**Reworking a Two-Helix Contact Surface on a Bacterial N-Acetyltransferase**

The target is an N-acetyltransferase from Gulosibacter, and the sequence shown may be one domain of it. The binder is an 80-residue minibinder.

Target sequence: MTQANASDTTPAEYSYSKDPGNNRYVVHYDDEIVGFASYRELADGVHFDHTVVDQAHQGTGVASKLVRFALDDFERTSKLALIPDCSYVDAWLKRHPDYQHLTEARA

Starting binder, the first parent sequence: SKKEEEQLEAYISAIDFFLNNIEKKKNMSESEVRFQLRIREVIEKFVKEGRLSEKDKKKFEEFKKDLEEIKEEKEKKAAQ

Backbone model:
């Protein structure tokens, strides 16, 4: 009855993805990159060193969702220890105890 | 403030990654170029406030040069 009309109108929304060629996870608002969480793989683990969200999109919960997306993917794709060099990721882990096991290497 | 200092550090790290990833610069999407231009704009404000070290100023000048070259190359390809 109304399905065809609903499919033509998509509200602006955030999407999250991995950009491994640039060692980061990114968030888009529609077709625009508006933030990232970067990492570096070193001998002692994977260092999550920076989290950036464009000023216009701060305060919307996007940074927290980006970190959650990144750490969910990290858990699936790496056995190395997560090293939270970034103060945002470090604080995020303290607020989310279910993710704290990621700071130790996994067999 | 501390929040502003962390933002500056993150943006400086972003341009450092840009500078060290030459092959990715060649394939940069239009949305990535626009994002890098927004980073440039933010860092320009910190420069005007005198908040960058001399090392970071040199890094930022190199970033601006490389970003402008990418813009010009994309403009040449679009202007068939």
């Amino acid at each position: 009855m109304t399905q065809a009309n609903a499919s033509d109108t998509t509200p602006a929304e955030y999407s999250y993805s991995k950009d491994p060629g640039n060692n980061r996870y990114v968030v888009h608002y529609d077709d625009e990159i508006v933030g990232f969480a970067s990492y570096r793989e070193l001998a002692d683990g994977v260092h999550f060193d920076h989290t950036v969200v464009d000023q216009a999109h701060q305060g919307t919960g996007v940074a927290s969702k980006l970190v959650r997306f990144a750490l969910d993917d990290f858990e699936r794709t790496s056995k190395l220890a997560l090293i939270p060099d970034c103060s945002y990721v470090d604080a995020w882990l303290k607020r989310h105890p279910d993710y704290q096991h990621l700071t130790e290497a996994r067999a | 403030s501390k929040k502003e200092e962390e933002q500056l550090e993150a943006y400086i790290s972003a341009i450092d990654f840009f500078l060290n990833n030459i092959e990715k610069k060649k394939n940069m999407s239009e949305s990535e170029v626009r994002f890098q231009l927004r980073i440039r704009e933010v860092i320009e404000k910190f420069v005007k406030e005198g908040r960058l070290s001399e090392k970071d100023k040199k890094k930022f000048e190199e970033f601006k040069k490389d970003l402008e070259e990418i813009k010009e190359e994309k403009e040449k390809k679009a202007a068939q």

Every verdict on binding below comes from a computed estimate of the interface, and the structures are modelled too; nothing here has been measured.

The first variant carries F17H, in helix 1 of the binder. It scores level with the parent sequence, which stays in place. Phe17 lies against the target's Asn22 and Asn23. His17 gives up that packing, and its side chain hydrogen-bonds to the backbone of Asn22 instead. A polar aromatic ring can plausibly trade one kind of contact for the other here. Elsewhere, binder Arg38 loses its salt bridge with target Glu32, while binder Ser31 gains a hydrogen bond to that same residue.

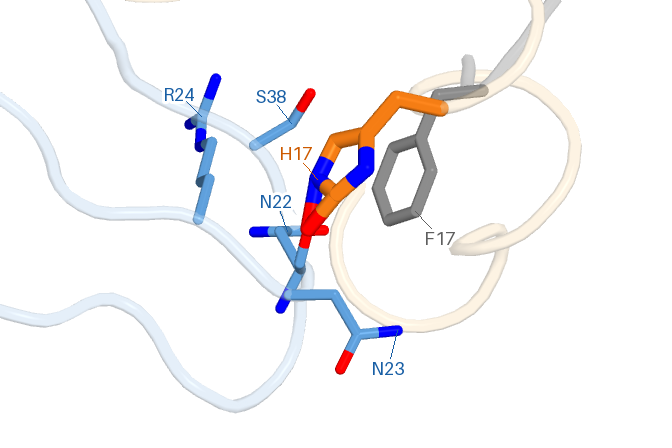
Close-up of F17H, with the old side chain in gray, the new one in orange and the target's Asn22, Asn23, Arg24 and Ser38 in blue. The close-ups each come from a single predicted structure, whose polar contacts are dashed; a bond that most other predictions lack is treated as absent in the text.

The next variant has E9Y, also in helix 1. Its predicted affinity is essentially unchanged, and the parent sequence stands. Glu9 only grazes the target's His50, and Tyr9 finds no lasting contact at all, so little is at stake at this position. The model also loses the hydrogen bond from binder Lys24 to the backbone of target Gly21, and binder Arg38 shifts from its salt bridge with target Glu32 to packing against Asp54.

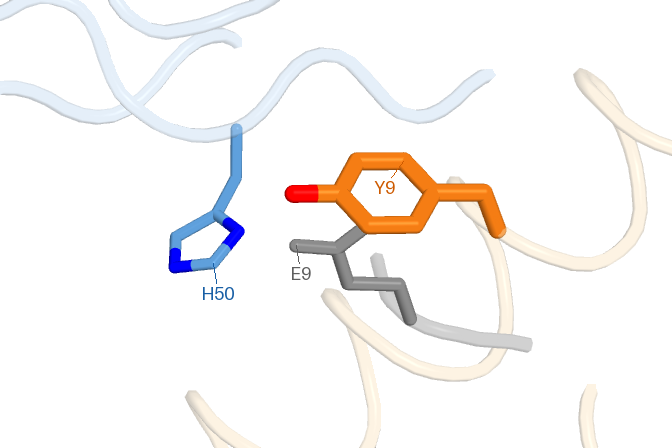
Close-up of E9Y with the target's His50.

Another variant joins F17H with K24N, both in helix 1. It too scores about even with the parent sequence, which is kept. His17 again hydrogen-bonds to the backbone of target Asn22 and now also rests on Ser38. Lys24 reaches the backbone of target Gly21 and packs on Gly21 and Asn22; the shorter Asn24 merely brushes Asn22. The contacts lost at position 24 carry no visible predicted cost in this pairing.

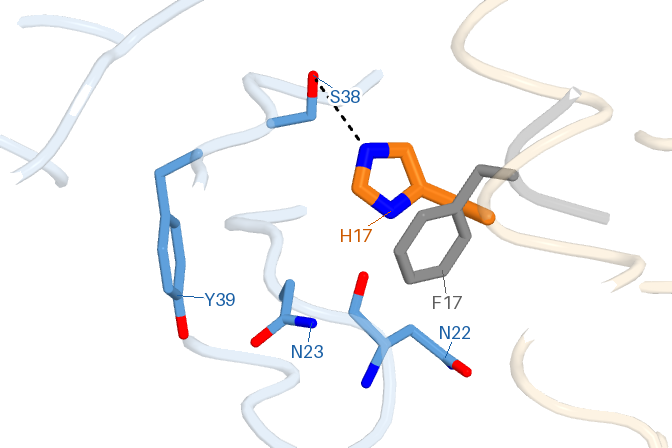
Close-up of F17H with the target's Asn22, Asn23, Ser38 and Tyr39.

F35I and R38H come together in helix 2. The variant scores far below the parent sequence and is set aside. Phe35 packs on the target's Ile33, Val34 and Phe36. Arg38 forms salt bridges with target Glu32 and Asp54 and hydrogen-bonds to the backbone of Ile33. The model does not place the variant reliably, so its new contacts cannot be read. Losing an aromatic ring and a firm positive charge could each hurt, and the pair does not separate them.

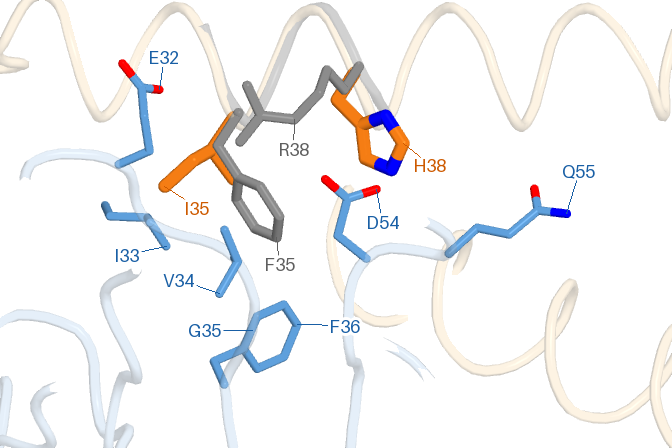
Close-up of F35I and R38H, the variant laid onto the parent's pose, with the target's Glu32, Ile33, Val34, Gly35, Phe36, Asp54 and Gln55.

The next pair is A14T in helix 1 and R38L in helix 2. It is expected to reduce affinity, and the parent sequence remains. Ala14 sits against target Phe36, and Arg38 holds its two acidic partners, Glu32 and Asp54. Leucine has no charge to offer them, which is a likely part of the loss, though the threonine may contribute. The modelled placement is again too uncertain to show what replaces the old contacts.

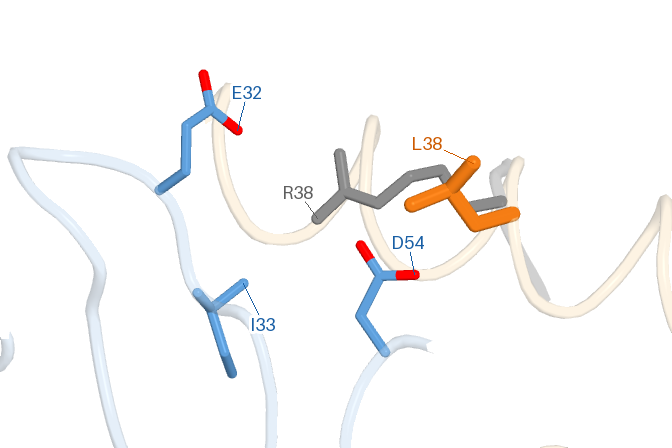
Close-up of R38L with the target's Glu32, Ile33 and Asp54.

A10S in helix 1 is combined with F35K in helix 2. This variant scores far below the parent sequence, which is retained. Ala10 makes only marginal contact with target His50, Thr51 and Val52, whereas Phe35 covers Ile33, Val34 and Phe36. A charged lysine is poorly suited to that largely nonpolar patch, so F35K is the likelier culprit, but the two mutations are not tested apart and the variant's own pose is unreliable.

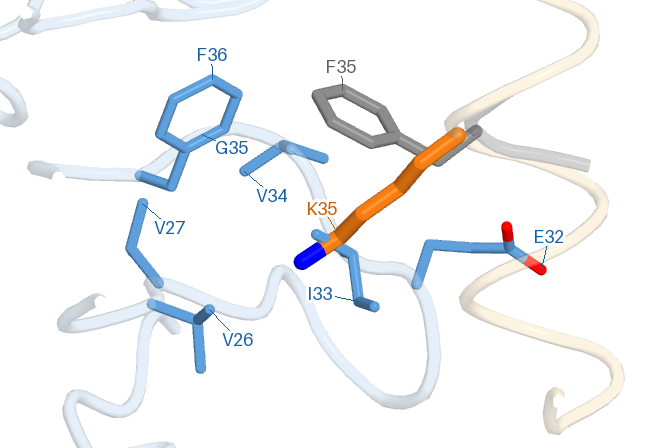
Close-up of F35K, the variant laid onto the parent's pose, with the target's Val26, Val27, Glu32, Ile33, Val34, Gly35 and Phe36.

F35M and R38V both fall in helix 2. Together they are expected to reduce affinity greatly, and the parent sequence is unchanged. Methionine is still nonpolar, but it lacks the aromatic ring that Phe35 lays on the target's Ile33, Val34 and Phe36. Valine cannot replace the charge with which Arg38 meets target Glu32 and Asp54. Either loss could be responsible, and no dependable pose shows which matters more.

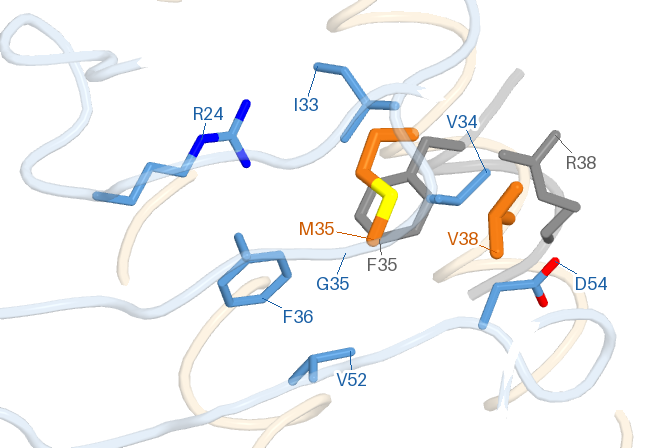
Close-up of F35M and R38V with the target's Arg24, Ile33, Val34, Gly35, Phe36, Val52 and Asp54.

E32Q is a single mutation near the start of helix 2. It scores below the parent sequence and is not carried forward. Binder Glu32 forms a salt bridge with target Arg24 and packs on Ile33. Glutamine is nearly the same size but neutral, so the loss of charge is the probable reason. Because this mutation stands alone, the predicted drop belongs to it, even though the model gives no trustworthy view of Gln32.

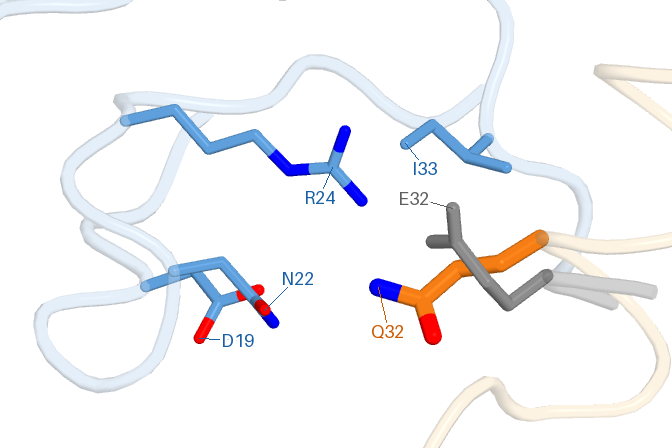
Close-up of E32Q with the target's Asp19, Asn22, Arg24 and Ile33.

F17H returns, this time with R34H in helix 2. The variant is expected to reduce affinity, so the parent sequence holds. His17 hydrogen-bonds to the backbone of target Asn22 and packs on that residue. Arg34 has a salt bridge with target Glu32, which His34 scarcely touches. Since F17H alone scores level against this same parent, the comparison points to R34H, probably through the weakened charge pairing.

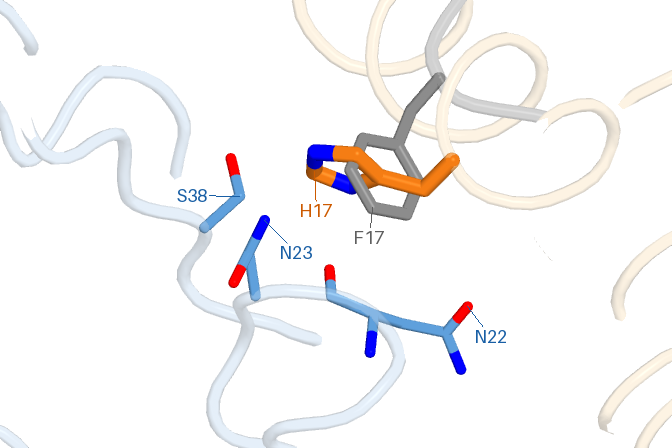
Close-up of F17H with the target's Asn22, Asn23 and Ser38.

A10I in helix 1 is paired with F35M in helix 2. The variant scores far below the parent sequence and goes no further. Isoleucine puts bulk where Ala10 only skims target His50, Thr51 and Val52, and methionine removes the ring facing Ile33, Val34 and Phe36. Both changes are plausible sources of harm. The pose is not modelled with confidence, so the contacts cannot divide the blame.

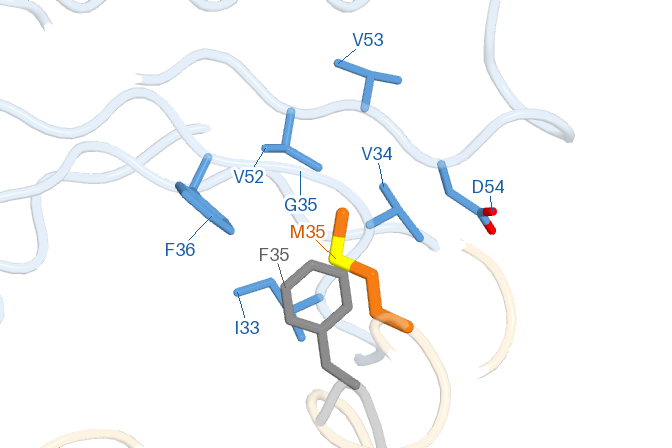
Close-up of F35M with the target's Ile33, Val34, Gly35, Phe36, Val52, Val53 and Asp54.

A10G in helix 1 appears with F35L in helix 2. Affinity is again expected to fall, and the parent sequence stays. Leucine keeps position 35 nonpolar but not aromatic, so grease alone may not replace what Phe35 provides against the target's Ile33, Val34 and Phe36. Glycine, which is less helix-friendly than alanine, may also play a part. No reliable pose settles the question.

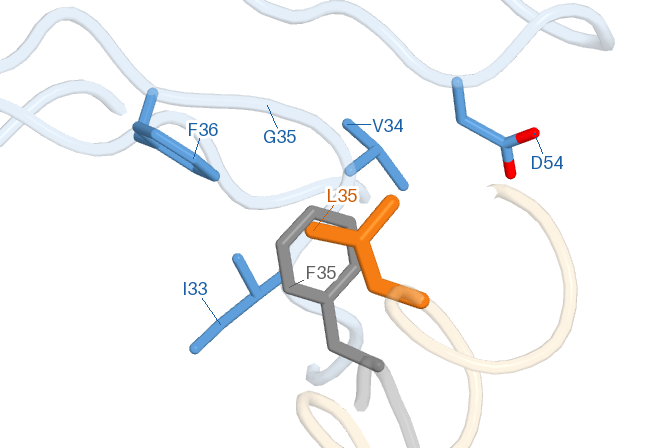
Close-up of F35L with the target's Ile33, Val34, Gly35, Phe36 and Asp54.

The next variant combines D16N in helix 1 with S31A at the start of helix 2. It is expected to enhance affinity and becomes the new parent sequence. Asp16 has no steady contact, and Asn16 just grazes target His50. Ser31 lightly touches target His28, Asp31, Glu32 and Ile33, while Ala31 packs on Ile33, a sensible match for a small nonpolar side chain. Binder Gln7 also gains packing on target Gln55, and Phe17 on Arg24. The credit is shared, as neither mutation is tested alone.

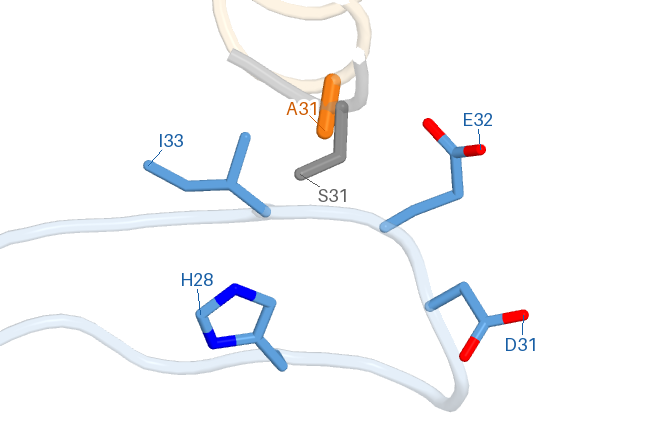
Close-up of S31A with the target's His28, Asp31, Glu32 and Ile33.

A10V and N20L, both in helix 1, are tried on this new parent. The variant scores below it and is dropped. Val10 does pack on target Val52, which Ala10 only grazes, yet Ala14 loses its own packing there, Gln7 leaves Gln55 and Phe17 leaves Arg24. The added bulk at position 10 may disturb its neighbours. Position 20 has no steady target contact before or after, so the part played by Leu20 is unclear.

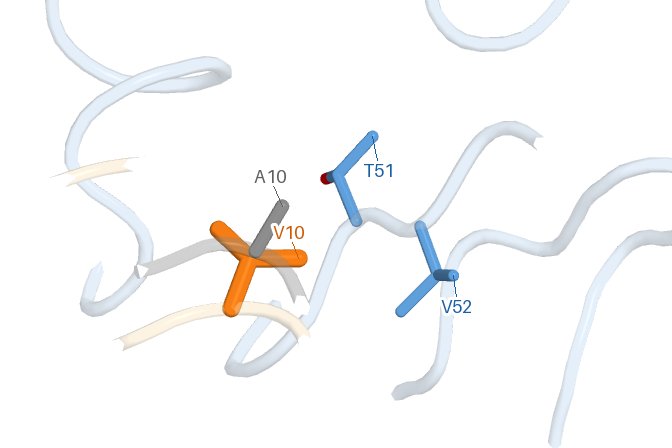
Close-up of A10V with the target's Thr51 and Val52.

S13G is a single mutation in the middle of helix 1. It is expected to enhance affinity by a large margin and becomes the parent sequence. Ser13 hydrogen-bonds to target His50 through both its backbone and its side chain; Gly13 keeps only the backbone bond. In exchange, Ala10 and Tyr11 of the binder now pack on target Val52, while Phe17 loses its contact with His50. The absence of a side chain probably allows a closer fit here.

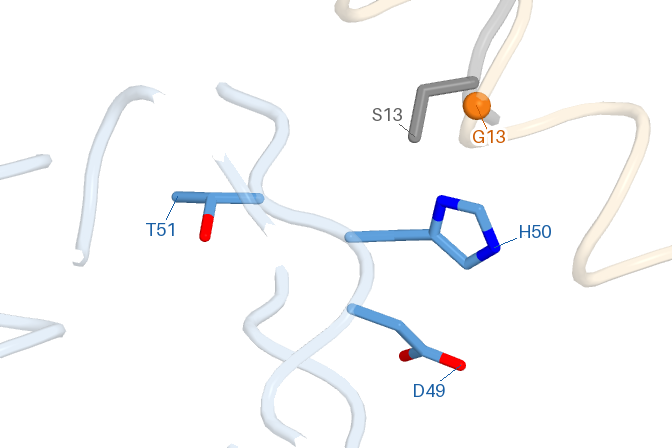
Close-up of S13G with the target's Asp49, His50 and Thr51.

A14M and F17N sit close together in helix 1. The variant scores far below the parent sequence, which is kept. Met14 still packs on target Phe36 but no longer on Val52. Phe17 covers target Asn22, Arg24, Phe36 and Ser38, whereas Asn17 barely reaches Asn22. The whole binder settles differently, losing the hydrogen bonds from Gln7 to Gln58 and from Tyr11 to the backbone of Val53, and binder Glu32 ends up near the like-charged target Asp19. A small polar side chain is a poor stand-in for an aromatic one, but the larger Met14 may matter as well.

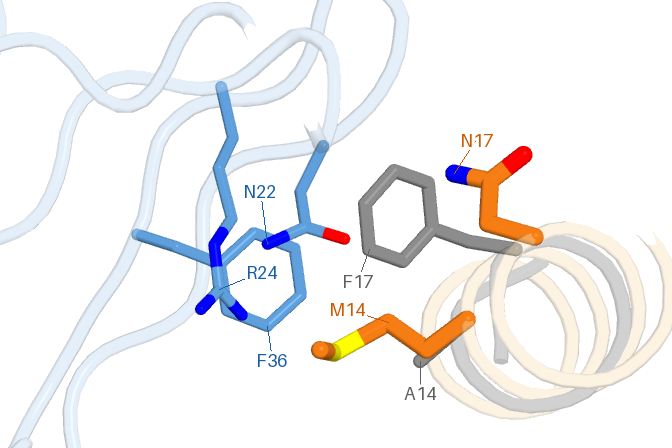
Close-up of A14M and F17N, the old binder laid onto the new pose, with the target's Asn22, Arg24 and Phe36.

G13Q in helix 1 is joined by R38K in helix 2. Affinity is expected to drop sharply, and the parent sequence is unchanged. Gln13 packs on target His50 but loses the backbone hydrogen bond to it, and Ala10 loses Val52. Lys38 keeps the salt bridges with target Glu32 and Asp54, yet not the hydrogen bond to the backbone of Ile33 or the packing on Asp54. Bulk at position 13 is one likely cause; the share due to Lys38 remains open.

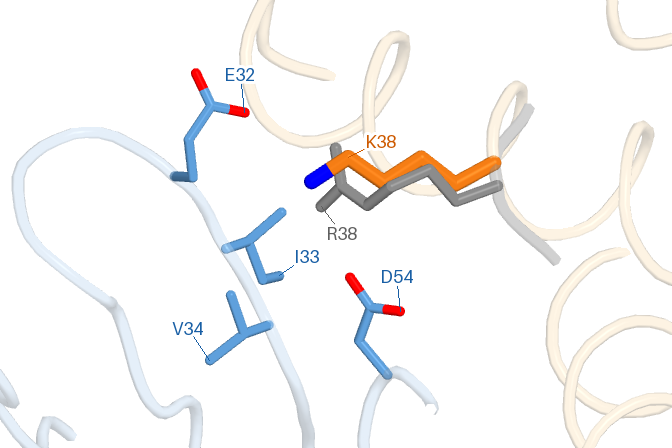
Close-up of R38K with the target's Glu32, Ile33, Val34 and Asp54.

G13S and K24Q, both in helix 1, make up the next variant. It scores far below the parent sequence and is rejected. Ser13 regains a side-chain hydrogen bond to target His50, but the backbone one disappears. Gln24 packs on Asn22 without reaching the backbone of Gly21 as Lys24 does. Binder Gln7 and Tyr11 also lose hydrogen bonds, to Gln58 and to the backbones of Val53 and Gln55. G13S undoes a mutation that is strongly favorable by itself, so it plausibly explains much of the drop; the effect of K24Q is not isolated.

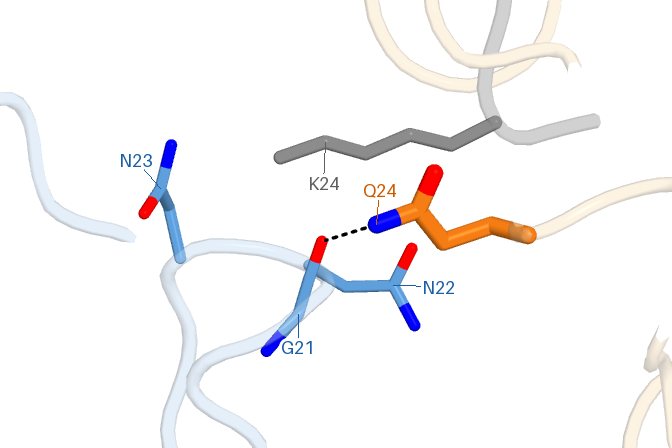
Close-up of K24Q with the target's Gly21, Asn22 and Asn23.

Q7E and F17Y, again in helix 1, are introduced together. The variant scores above the parent sequence and replaces it. Gln7 hydrogen-bonds to target Gln58; Glu7 does so to both Gln55 and Gln58, and packs on Gln55. Tyr17 keeps the aromatic packing on Arg24, Phe36 and Ser38, adds His50, and hydrogen-bonds to the backbone of Asn22. A ring with a polar group suits this mixed surface, but the gain cannot be divided between the two mutations.

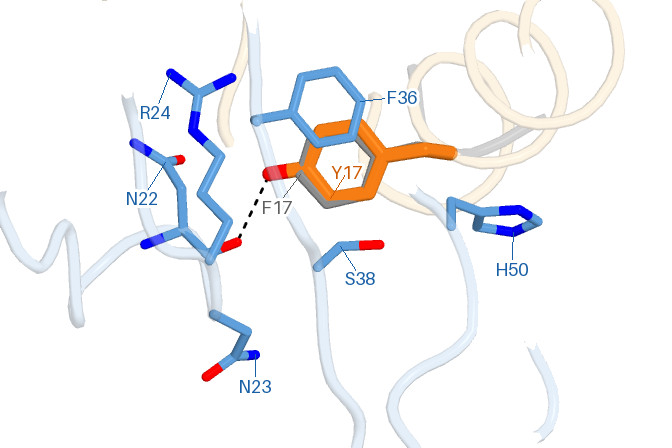
Close-up of F17Y with the target's Asn22, Asn23, Arg24, Phe36, Ser38 and His50.

E41K lies in helix 2. It is expected to leave affinity about where it is, and the parent sequence is retained. Neither Glu41 nor Lys41 has a steady contact with the target, so even a full reversal of charge has little to act on.

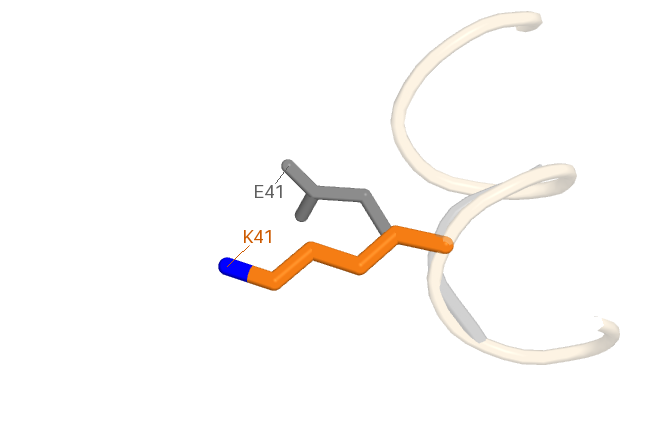
Close-up of E41K, where no target residue is close enough to be drawn.

The best design overall is therefore the variant with Q7E and F17Y, built on S13G, D16N and S31A. It is predicted to bind far better than the starting binder.

Best binder sequence: SKKEEEELEAYIGAINYFLNNIEKKKNMSEAEVRFQLRIREVIEKFVKEGRLSEKDKKKFEEFKKDLEEIKEEKEKKAAQ

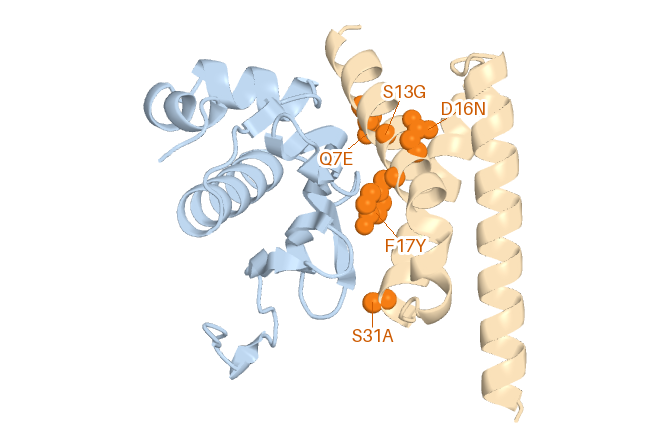
The whole complex of the best design, with the target in pale blue, the binder in pale orange and the side chains that differ from the start as orange spheres.

Taken together, the predictions favor a binder that sets two different helical faces against this target. Helix 2 supplies charge around a nonpolar center. Position 32 needs an acid for target Arg24, and E32Q alone shows a predicted cost. Positions 34 and 38 favor arginine beside target Glu32, with Arg38 also meeting Asp54. The case at 34 rests on comparison with F17H alone; at 38, histidine, leucine, valine and lysine all score lower, but always alongside another mutation. Between these charges, position 35 favors phenylalanine over Ile33, Val34 and Phe36. Isoleucine, leucine, methionine and lysine all accompany losses, though never alone.

Helix 1 favors closeness. Glycine at position 13 has the clearest support, and both variants that put a side chain back score far lower, each with a second mutation. Alanine at 10 and 14 looks safest, although no replacement there is tested singly. Position 17 favors an aromatic side chain with some polarity: histidine holds level and tyrosine belongs to a favorable pair, while asparagine appears in a poor one. Glu7 shares that favorable pair with Tyr17, and Asn16 and Ala31 likewise share their credit. Lys24 reaches the backbone of Gly21, but its importance is unresolved.

What to avoid, on these predictions, is neutralizing the charges of helix 2, replacing Phe35, or adding bulk at position 13. Positions 9 and 41 tolerate the single changes tried, and so offer little leverage on affinity.